The starting design is a 65-residue minibinder whose first two helices lie against a surface made mostly of β-strands on a bacterial cupin type-2 domain-containing protein. Each effect on binding described here comes from computation on predicted structures, with no experiment behind it.

Target sequence: MVKLADGTHLYPVRNRQRYGERPGFKITELILEHGQEVPWHRHTTVIDTFYVIEGALRVAAAEPSQEVVLGPAQVFQVLAGRPHRVTSASAAPARFLVIGDAQGAGLYDFEPVAAPGDAP

Starting binder sequence: MKKYEFKYILKLISNSEDKYYEEIAEDFENALRSLEKRGLLSKKLAKFFIEQIEEKVRRKKEKKQ

Structure prediction before any mutation:
């Protein structure tokens, strides 16, 4: 897998609003329609924090396997190195913030990875 | 919405050792103001979160002096 500085070109979303991007930091508002996804990926040093604004958001993570569904105002963090995938958890769009924090290590990265386990 | 759920953002600013913590704080505040203007975050919560961010920036500046 090739590590990327920014994976936004890899997946379509209904809407994306970048509020800031600094070395080792990013804050973005996303809207995912049902059927859209942030595909399986990991960050070398970045902790992702998800904050749901509207709808329901599903965050699937691995190492270890974990899945959560978040409603409005709920928060979930994916620690550095953990593969994760993000989708709308309902037929409605999900609107949320994604905050990337490289913990002083410098640069945000986006490493696409294969889905954990078997493919459908 | 629960005020303590914003703590992770405040920890980012508080624990940052990079030279961009003031710019990071401004980015968060811009996001909060945008959400508030669009009715996606209440004025009361936006004000509270912005005040918390400003206080963390102030404390970080004092700690570095």
């Amino acid at each position: 897998m090739v590590k990327l500085a920014d994976g936004t070109h890899l997946y379509p979303v209904r809407n994306r609003q970048r509020y800031g991007e600094r070395p080792g930091f990013k804050i973005t508002e996303l809207i995912l329609e049902h059927g859209q996804e942030v595909p399986w990926h990991r960050h070398t040093t970045v902790i992702d924090t998800f904050y749901v604004i509207e709808g329901a958001l599903r965050v699937a993570a691995a190492e270890p396997s974990q899945e959560v569904v978040l409603g409005p105002a709920q928060v979930f963090q994916v620690l550095a190195g953990r593969p994760h995938r993000v989708t709308s958890a309902s037929a409605a769009p999900a609107r949320f913030l994604v905050i990337g924090d490289a913990q002083g290590a410098g640069l945000y990265d986006f490493e696409p990875v294969a889905a954990p386990g078997d493919a459908p | 919405m629960k005020k303590y759920e914003f703590k992770y953002i405040l920890k980012l600013i508080s624990n940052s050792e990079d030279k961009y913590y003031e710019e990071i704080a401004e980015d968060f505040e811009n996001a909060l103001r945008s959400l508030e203007k669009r009715g996606l975050l209440s004025k009361k919560l936006a004000k509270f979160f912005i005040e918390q961010i400003e206080e963390k920036v102030r404390r970080k500046k004092e700690k570095k002096q």

The binder's helix 1 runs past target V75, Q77, I99, F25 and D101. On helix 2, I24 and F28 meet target F25, while A31 and S34 lie against target Y19 and L35 against target I53. Binder D27 and R38 form salt bridges with target R22 and E29, respectively. Every replacement is made in the binder, on the running best.

The first variant, L12I, alters a helix 1 leucine that rests against target F25 and D101. It ranks better and becomes the running best. The isoleucine keeps those neighbours and also reaches target I99, so branching closer to the backbone probably fits this largely hydrophobic patch more snugly.

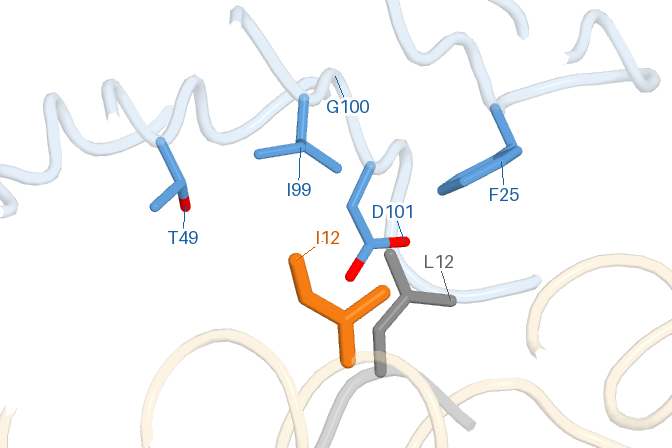
L12I beside target F25, I99 and D101, with the old side chain gray, the new one orange and target residues blue. The close-ups each come from a single predicted structure, whose polar contacts are dashed; a bond that most other predictions lack is treated as absent in the text.

Y8Q replaces a helix 1 tyrosine that leans on target V75. The ranking is about the same, and the variant is set aside. Glutamine only grazes V75, which suggests that the ring's contact contributes little.

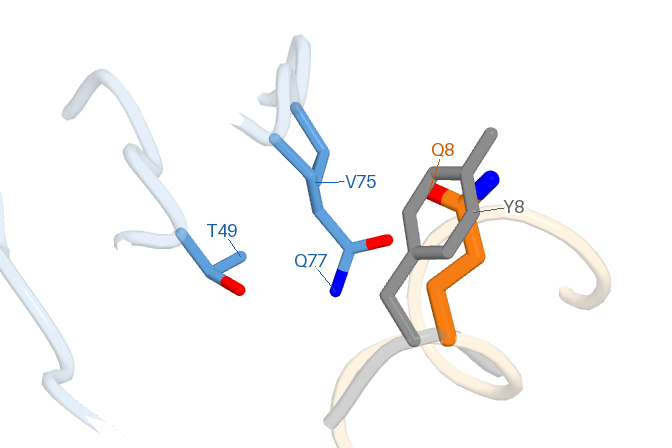
Y8Q with target T49, V75 and Q77.

Y20I changes a loop tyrosine lying against target P23. Predicted binding holds level, so the tyrosine stays. Isoleucine hardly reaches the proline, while binder M1 gains contacts with target A73 and V75, and binder E23 a salt bridge with target R22. These gains may offset the lost ring, or the ring may matter little.

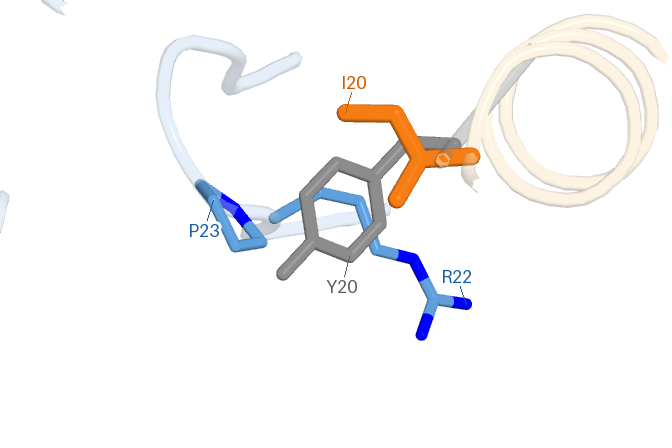
Y20I with target R22 and P23.

L35F puts an aromatic ring in place of the helix 2 leucine that touches target I53. The result is a large predicted loss, and it is discarded. Phenylalanine reaches target Y19 and L97 as well as I53, but binder I12 loses target D101 and binder D27 loses target F25. The bulkier ring may lever the binder out of its seat.

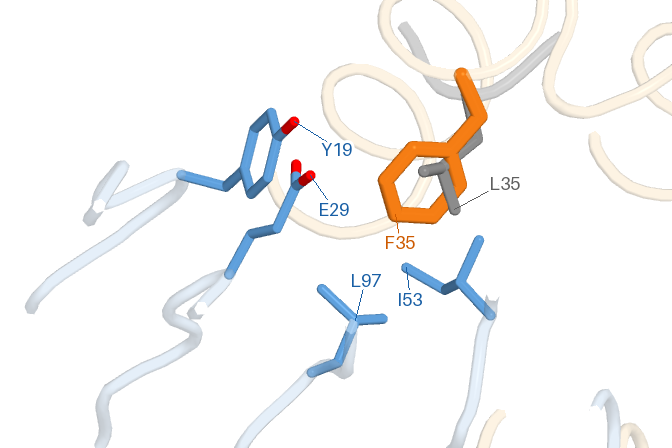
L35F among target Y19, E29, I53 and L97.

E5Q removes the charge from a helix 1 glutamate next to target V75. It ranks level with the running best and is not kept. Glutamine makes the same contact, and the binder gains others at M1 and I9 without evident benefit. A valine offers no charged partner, which may explain the indifference.

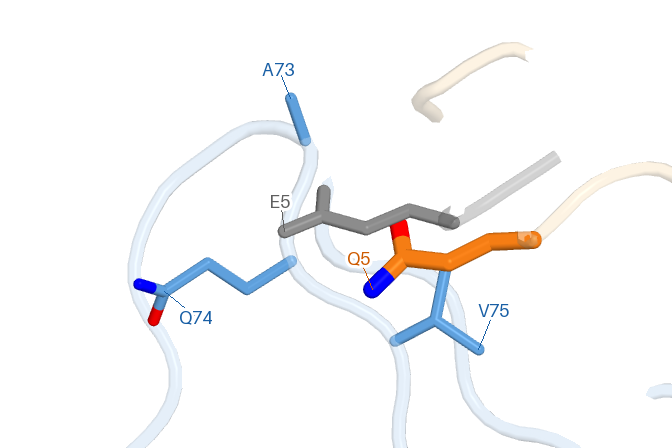
E5Q near target A73, Q74 and V75.

S16A affects a loop serine with no lasting target contact. No change in affinity is expected, and the serine remains. Alanine is likewise out of reach, and although binder E23 pairs with target R22 in this model, the ranking does not respond.

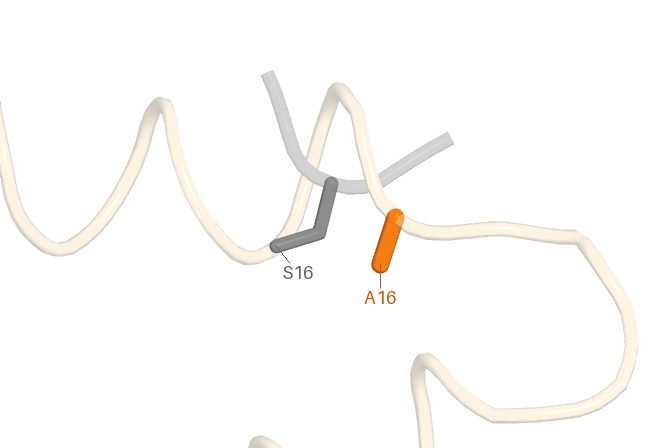
S16A, with no target residue near enough to draw.

F49E swaps a helix 3 phenylalanine, which has no steady hold on the target, for an acid. The variant underperforms badly in silico and is dropped. It cannot be placed reliably on the target, so there are no contacts to read. Possibly the ring supports the binder's hydrophobic core or the edge of the interface, where a charge would be costly to bury.

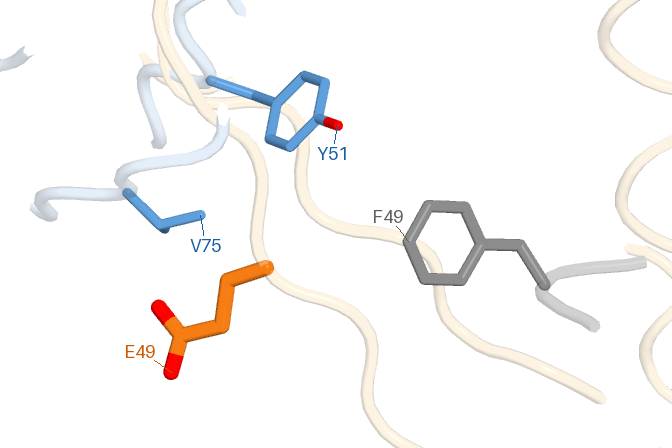
F49E laid onto the earlier design's pose, near target Y51 and V75.

Y8N tries a shorter amide in place of the tyrosine beside target V75. The prediction is essentially unchanged, and the replacement is not adopted. Asparagine makes no persistent contact, while binder I9 picks up target I99. As with Y8Q, the ring appears dispensable.

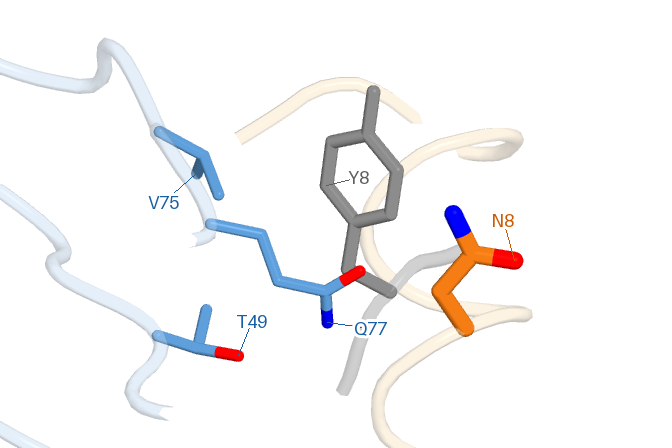
Y8N with target T49, V75 and Q77.

L32F enlarges a helix 2 leucine that has no regular contact with the target. This variant is predicted to bind more tightly and takes over as the running best. The ring just brushes target L97. Binder M1 gains a backbone hydrogen bond with target A73 and contact with V75, and binder I9 meets target I99. Similar gains accompanied the neutral E5Q, so they are an incomplete explanation; the ring may also fill space between the binder's helices and the target.

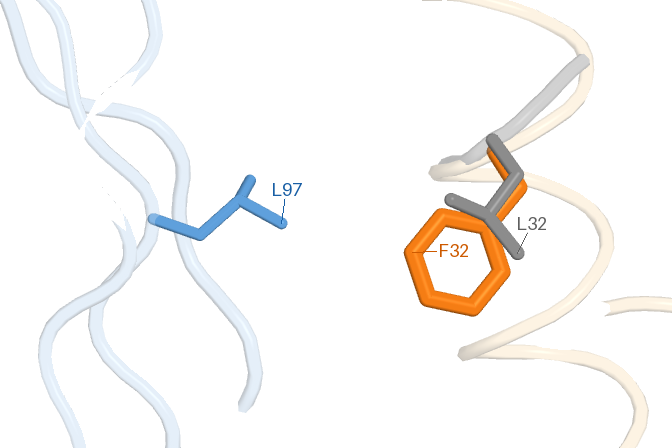
L32F and target L97.

K2T+E5Q+Y8Q changes the N-terminal loop and helix 1 together. K2 makes no steady contact, E5 touches target V75, and Y8 now lies against target Q77. The combination outperforms the running best in silico, and all three replacements are carried forward. Q5 retains V75, while T2 and Q8 stay clear of the target, so the contacts do not explain the gain. E5Q and Y8Q were each neutral on an earlier background, but K2T has not been tried alone and cannot be given the credit.

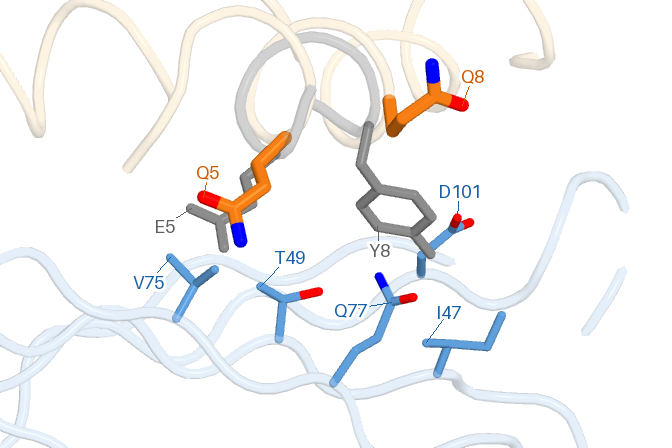
E5Q and Y8Q with target I47, T49, V75, Q77 and D101.

Y20R+F28W+A31S alters the tyrosine on target P23, the phenylalanine against target F25, I27 and I99, and the alanine on target Y19. It ranks far worse and is rejected. The model finds no dependable binding position. Tryptophan could crowd the hydrophobic centre, serine could bring a hydroxyl into a tight spot, and arginine could be repelled by target R22, but these possibilities cannot be separated.

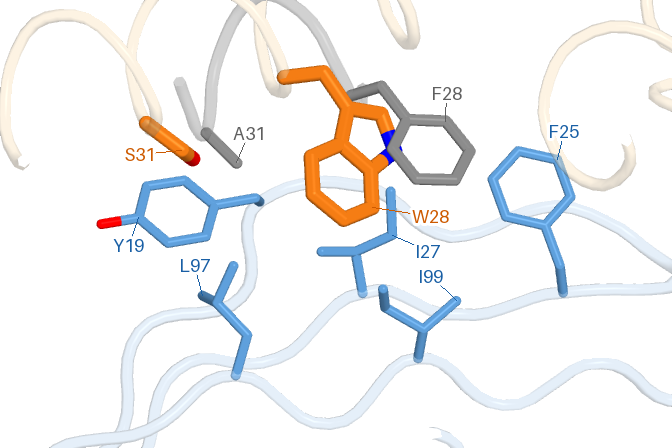
F28W and A31S with target Y19, F25, I27, L97 and I99.

F48R places a charge on helix 3, where the phenylalanine has no sustained target contact. The replacement is expected to enhance affinity and joins the running best. Arginine also stays off the target, but neighbouring binder F49 now settles against target Y51, while binder L40 loses target I53. The benefit is presumably indirect, perhaps a small shift of helix 3.

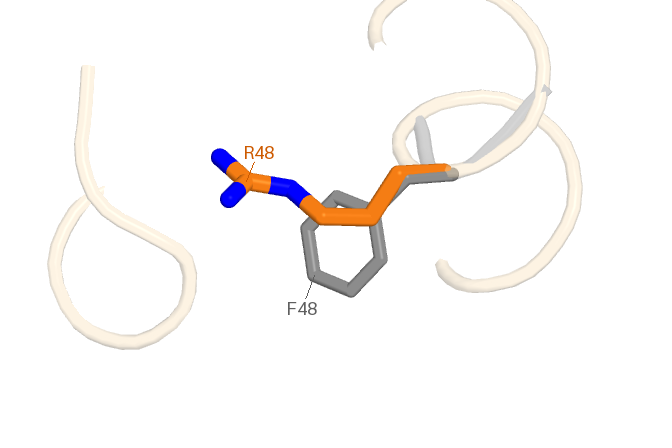
F48R, with no target residue close enough to show.

I24V+F28L+F49M trims three hydrophobic side chains: I24 against target R22 and F25, F28 against target F25, I27 and I99, and F49 against target Y51. Much weaker binding is predicted, and none is kept. Valine loses R22, leucine loses I27, and methionine scarcely meets Y51. The bond from binder M1 to target A73 also goes, as does binder I9's contact with target T49. Despite new contacts from binder I12 and E17, the interface seems underfilled, though no single replacement can be blamed.

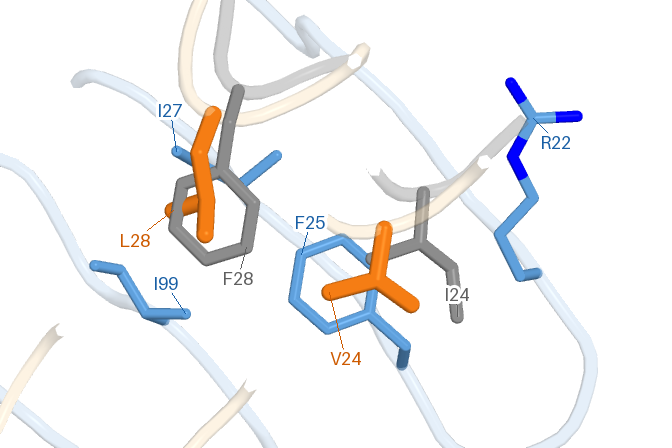
I24V and F28L with target R22, F25, I27 and I99.

E23D shortens a helix 2 glutamate that lies along target R22 and forms a salt bridge with it. The ranking barely moves, and glutamate is retained. Aspartate still touches R22 but loses the bridge, which may be expendable because binder D27 also pairs with that arginine.

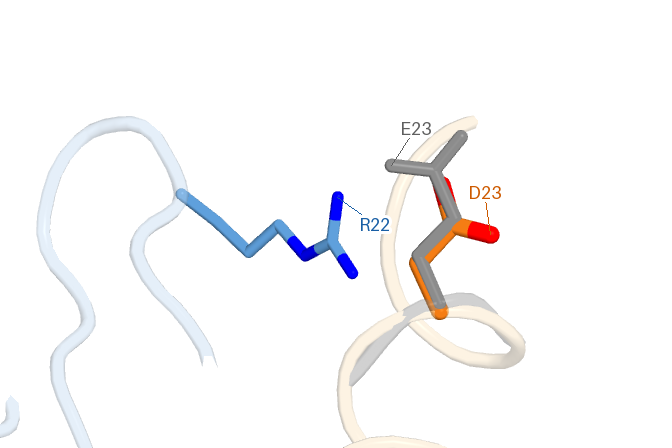
E23D beside target R22.

E23M+I24L+L40I replaces that same glutamate, the isoleucine against target R22 and F25, and a loop leucine against target E54 and R95. A steep predicted loss rules it out. No trustworthy arrangement of the complex emerges. Leucine and isoleucine differ only in branching, so shape could matter at binder position 24 or 40, but this variant cannot locate the cause.

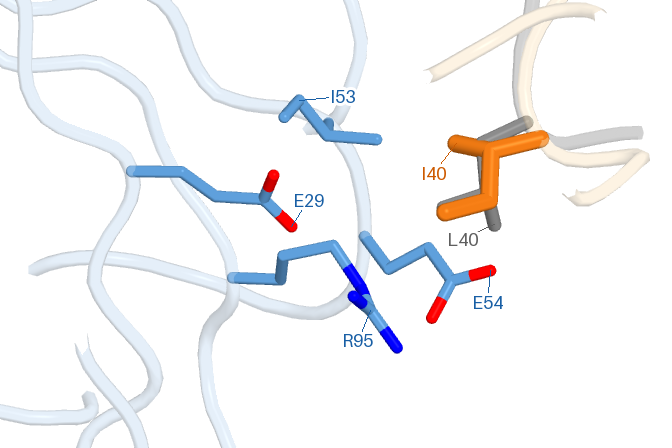
L40I with target E29, I53, E54 and R95.

I24L on its own changes the residue that spans target R22 and F25. It is expected to reduce affinity sharply, so isoleucine stays. Leucine keeps F25 but loses R22, as valine did. The far end of the interface rearranges too: binder Q5 takes over from M1 in bonding to the backbone of target A73, and binder I9 moves from target T49 to Y51. Isoleucine's particular shape probably sets how the binder sits, and this replacement could be enough to account for the preceding loss.

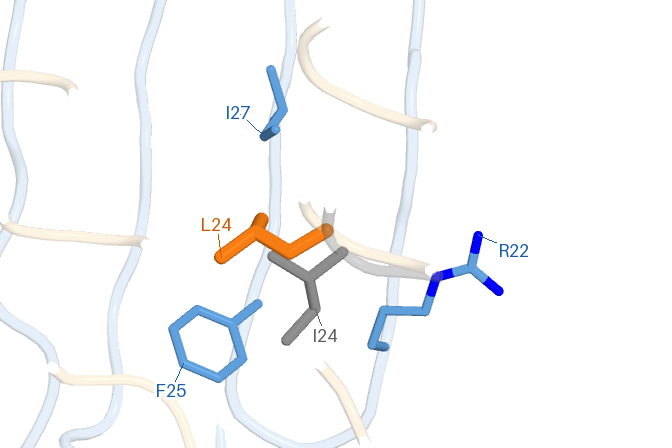
I24L with target R22, F25 and I27.

E26Q neutralises a helix 2 glutamate that makes no consistent target contact. It performs about equally in silico and is passed over. Glutamine is no more engaged, although binder I9 gains target I99, so this charge seems unimportant to the interface.

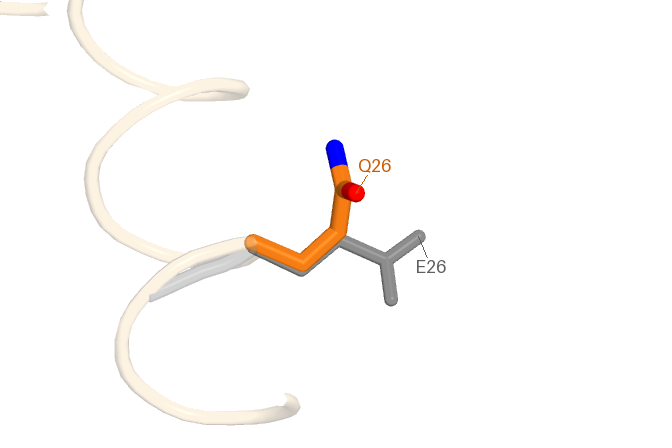
E26Q, with no target residue within drawing range.

E23L substitutes a nonpolar side chain for the glutamate paired with target R22. There is no appreciable predicted gain or loss, and the running best stands. Leucine lies along the arginine without a salt bridge. Together with E23D, this suggests that the bridge adds little.

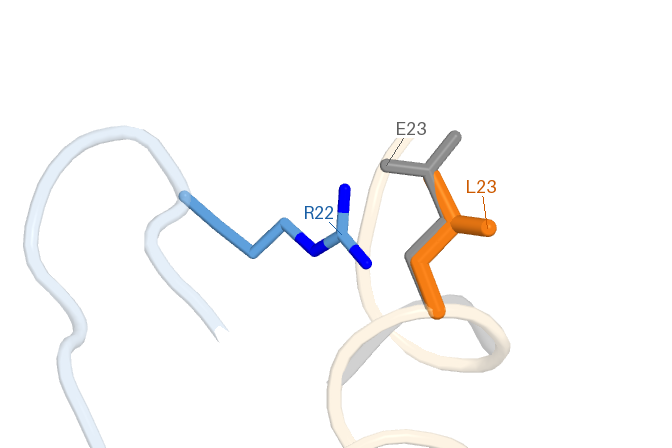
E23L beside target R22.

The best design overall is the one reached with F48R, carrying K2T+E5Q+Y8Q+L12I+L32F+F48R. It ranks far better than the start, and its interface is predicted with confidence.

Final binder sequence: MTKYQFKQILKIISNSEDKYYEEIAEDFENAFRSLEKRGLLSKKLAKRFIEQIEEKVRRKKEKKQ

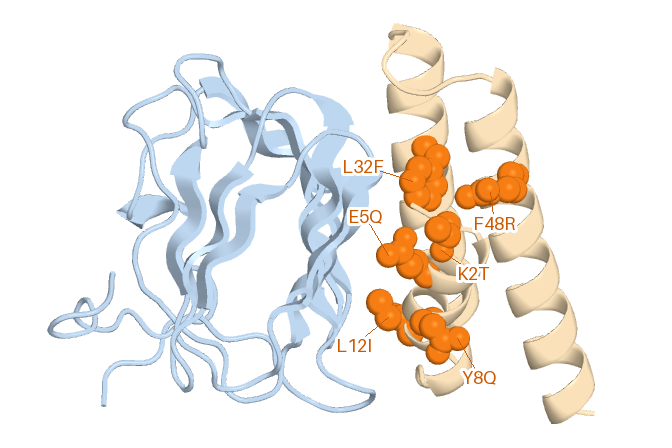
The final complex, with the target pale blue, the binder pale orange and side chains that differ from the start as orange spheres.

The predictions favor a binder that covers target F25, I27 and I99 with hydrophobic side chains of closely matched shape. Isoleucine is preferred to leucine at binder positions 12 and 24, and F28 sits at the centre, though it was only changed alongside other residues. Binder position 35, against target I53 and L97, favors leucine over phenylalanine, whereas position 32 benefits from the ring. Helix 3 does best with F49 near target Y51 and arginine at position 48.

Around this core, the models retain binder D27 paired with target R22, binder R38 paired with target E29, and hydrogen bonds from binder S34 and R38 to target Y19, none of them tested by replacement. Binder positions 5, 8, 16, 20, 23 and 26 tolerate the single changes tried. The predictions argue against leucine at 24, an aromatic ring at 35, an acid at 49, and trimming several central hydrophobic residues at once.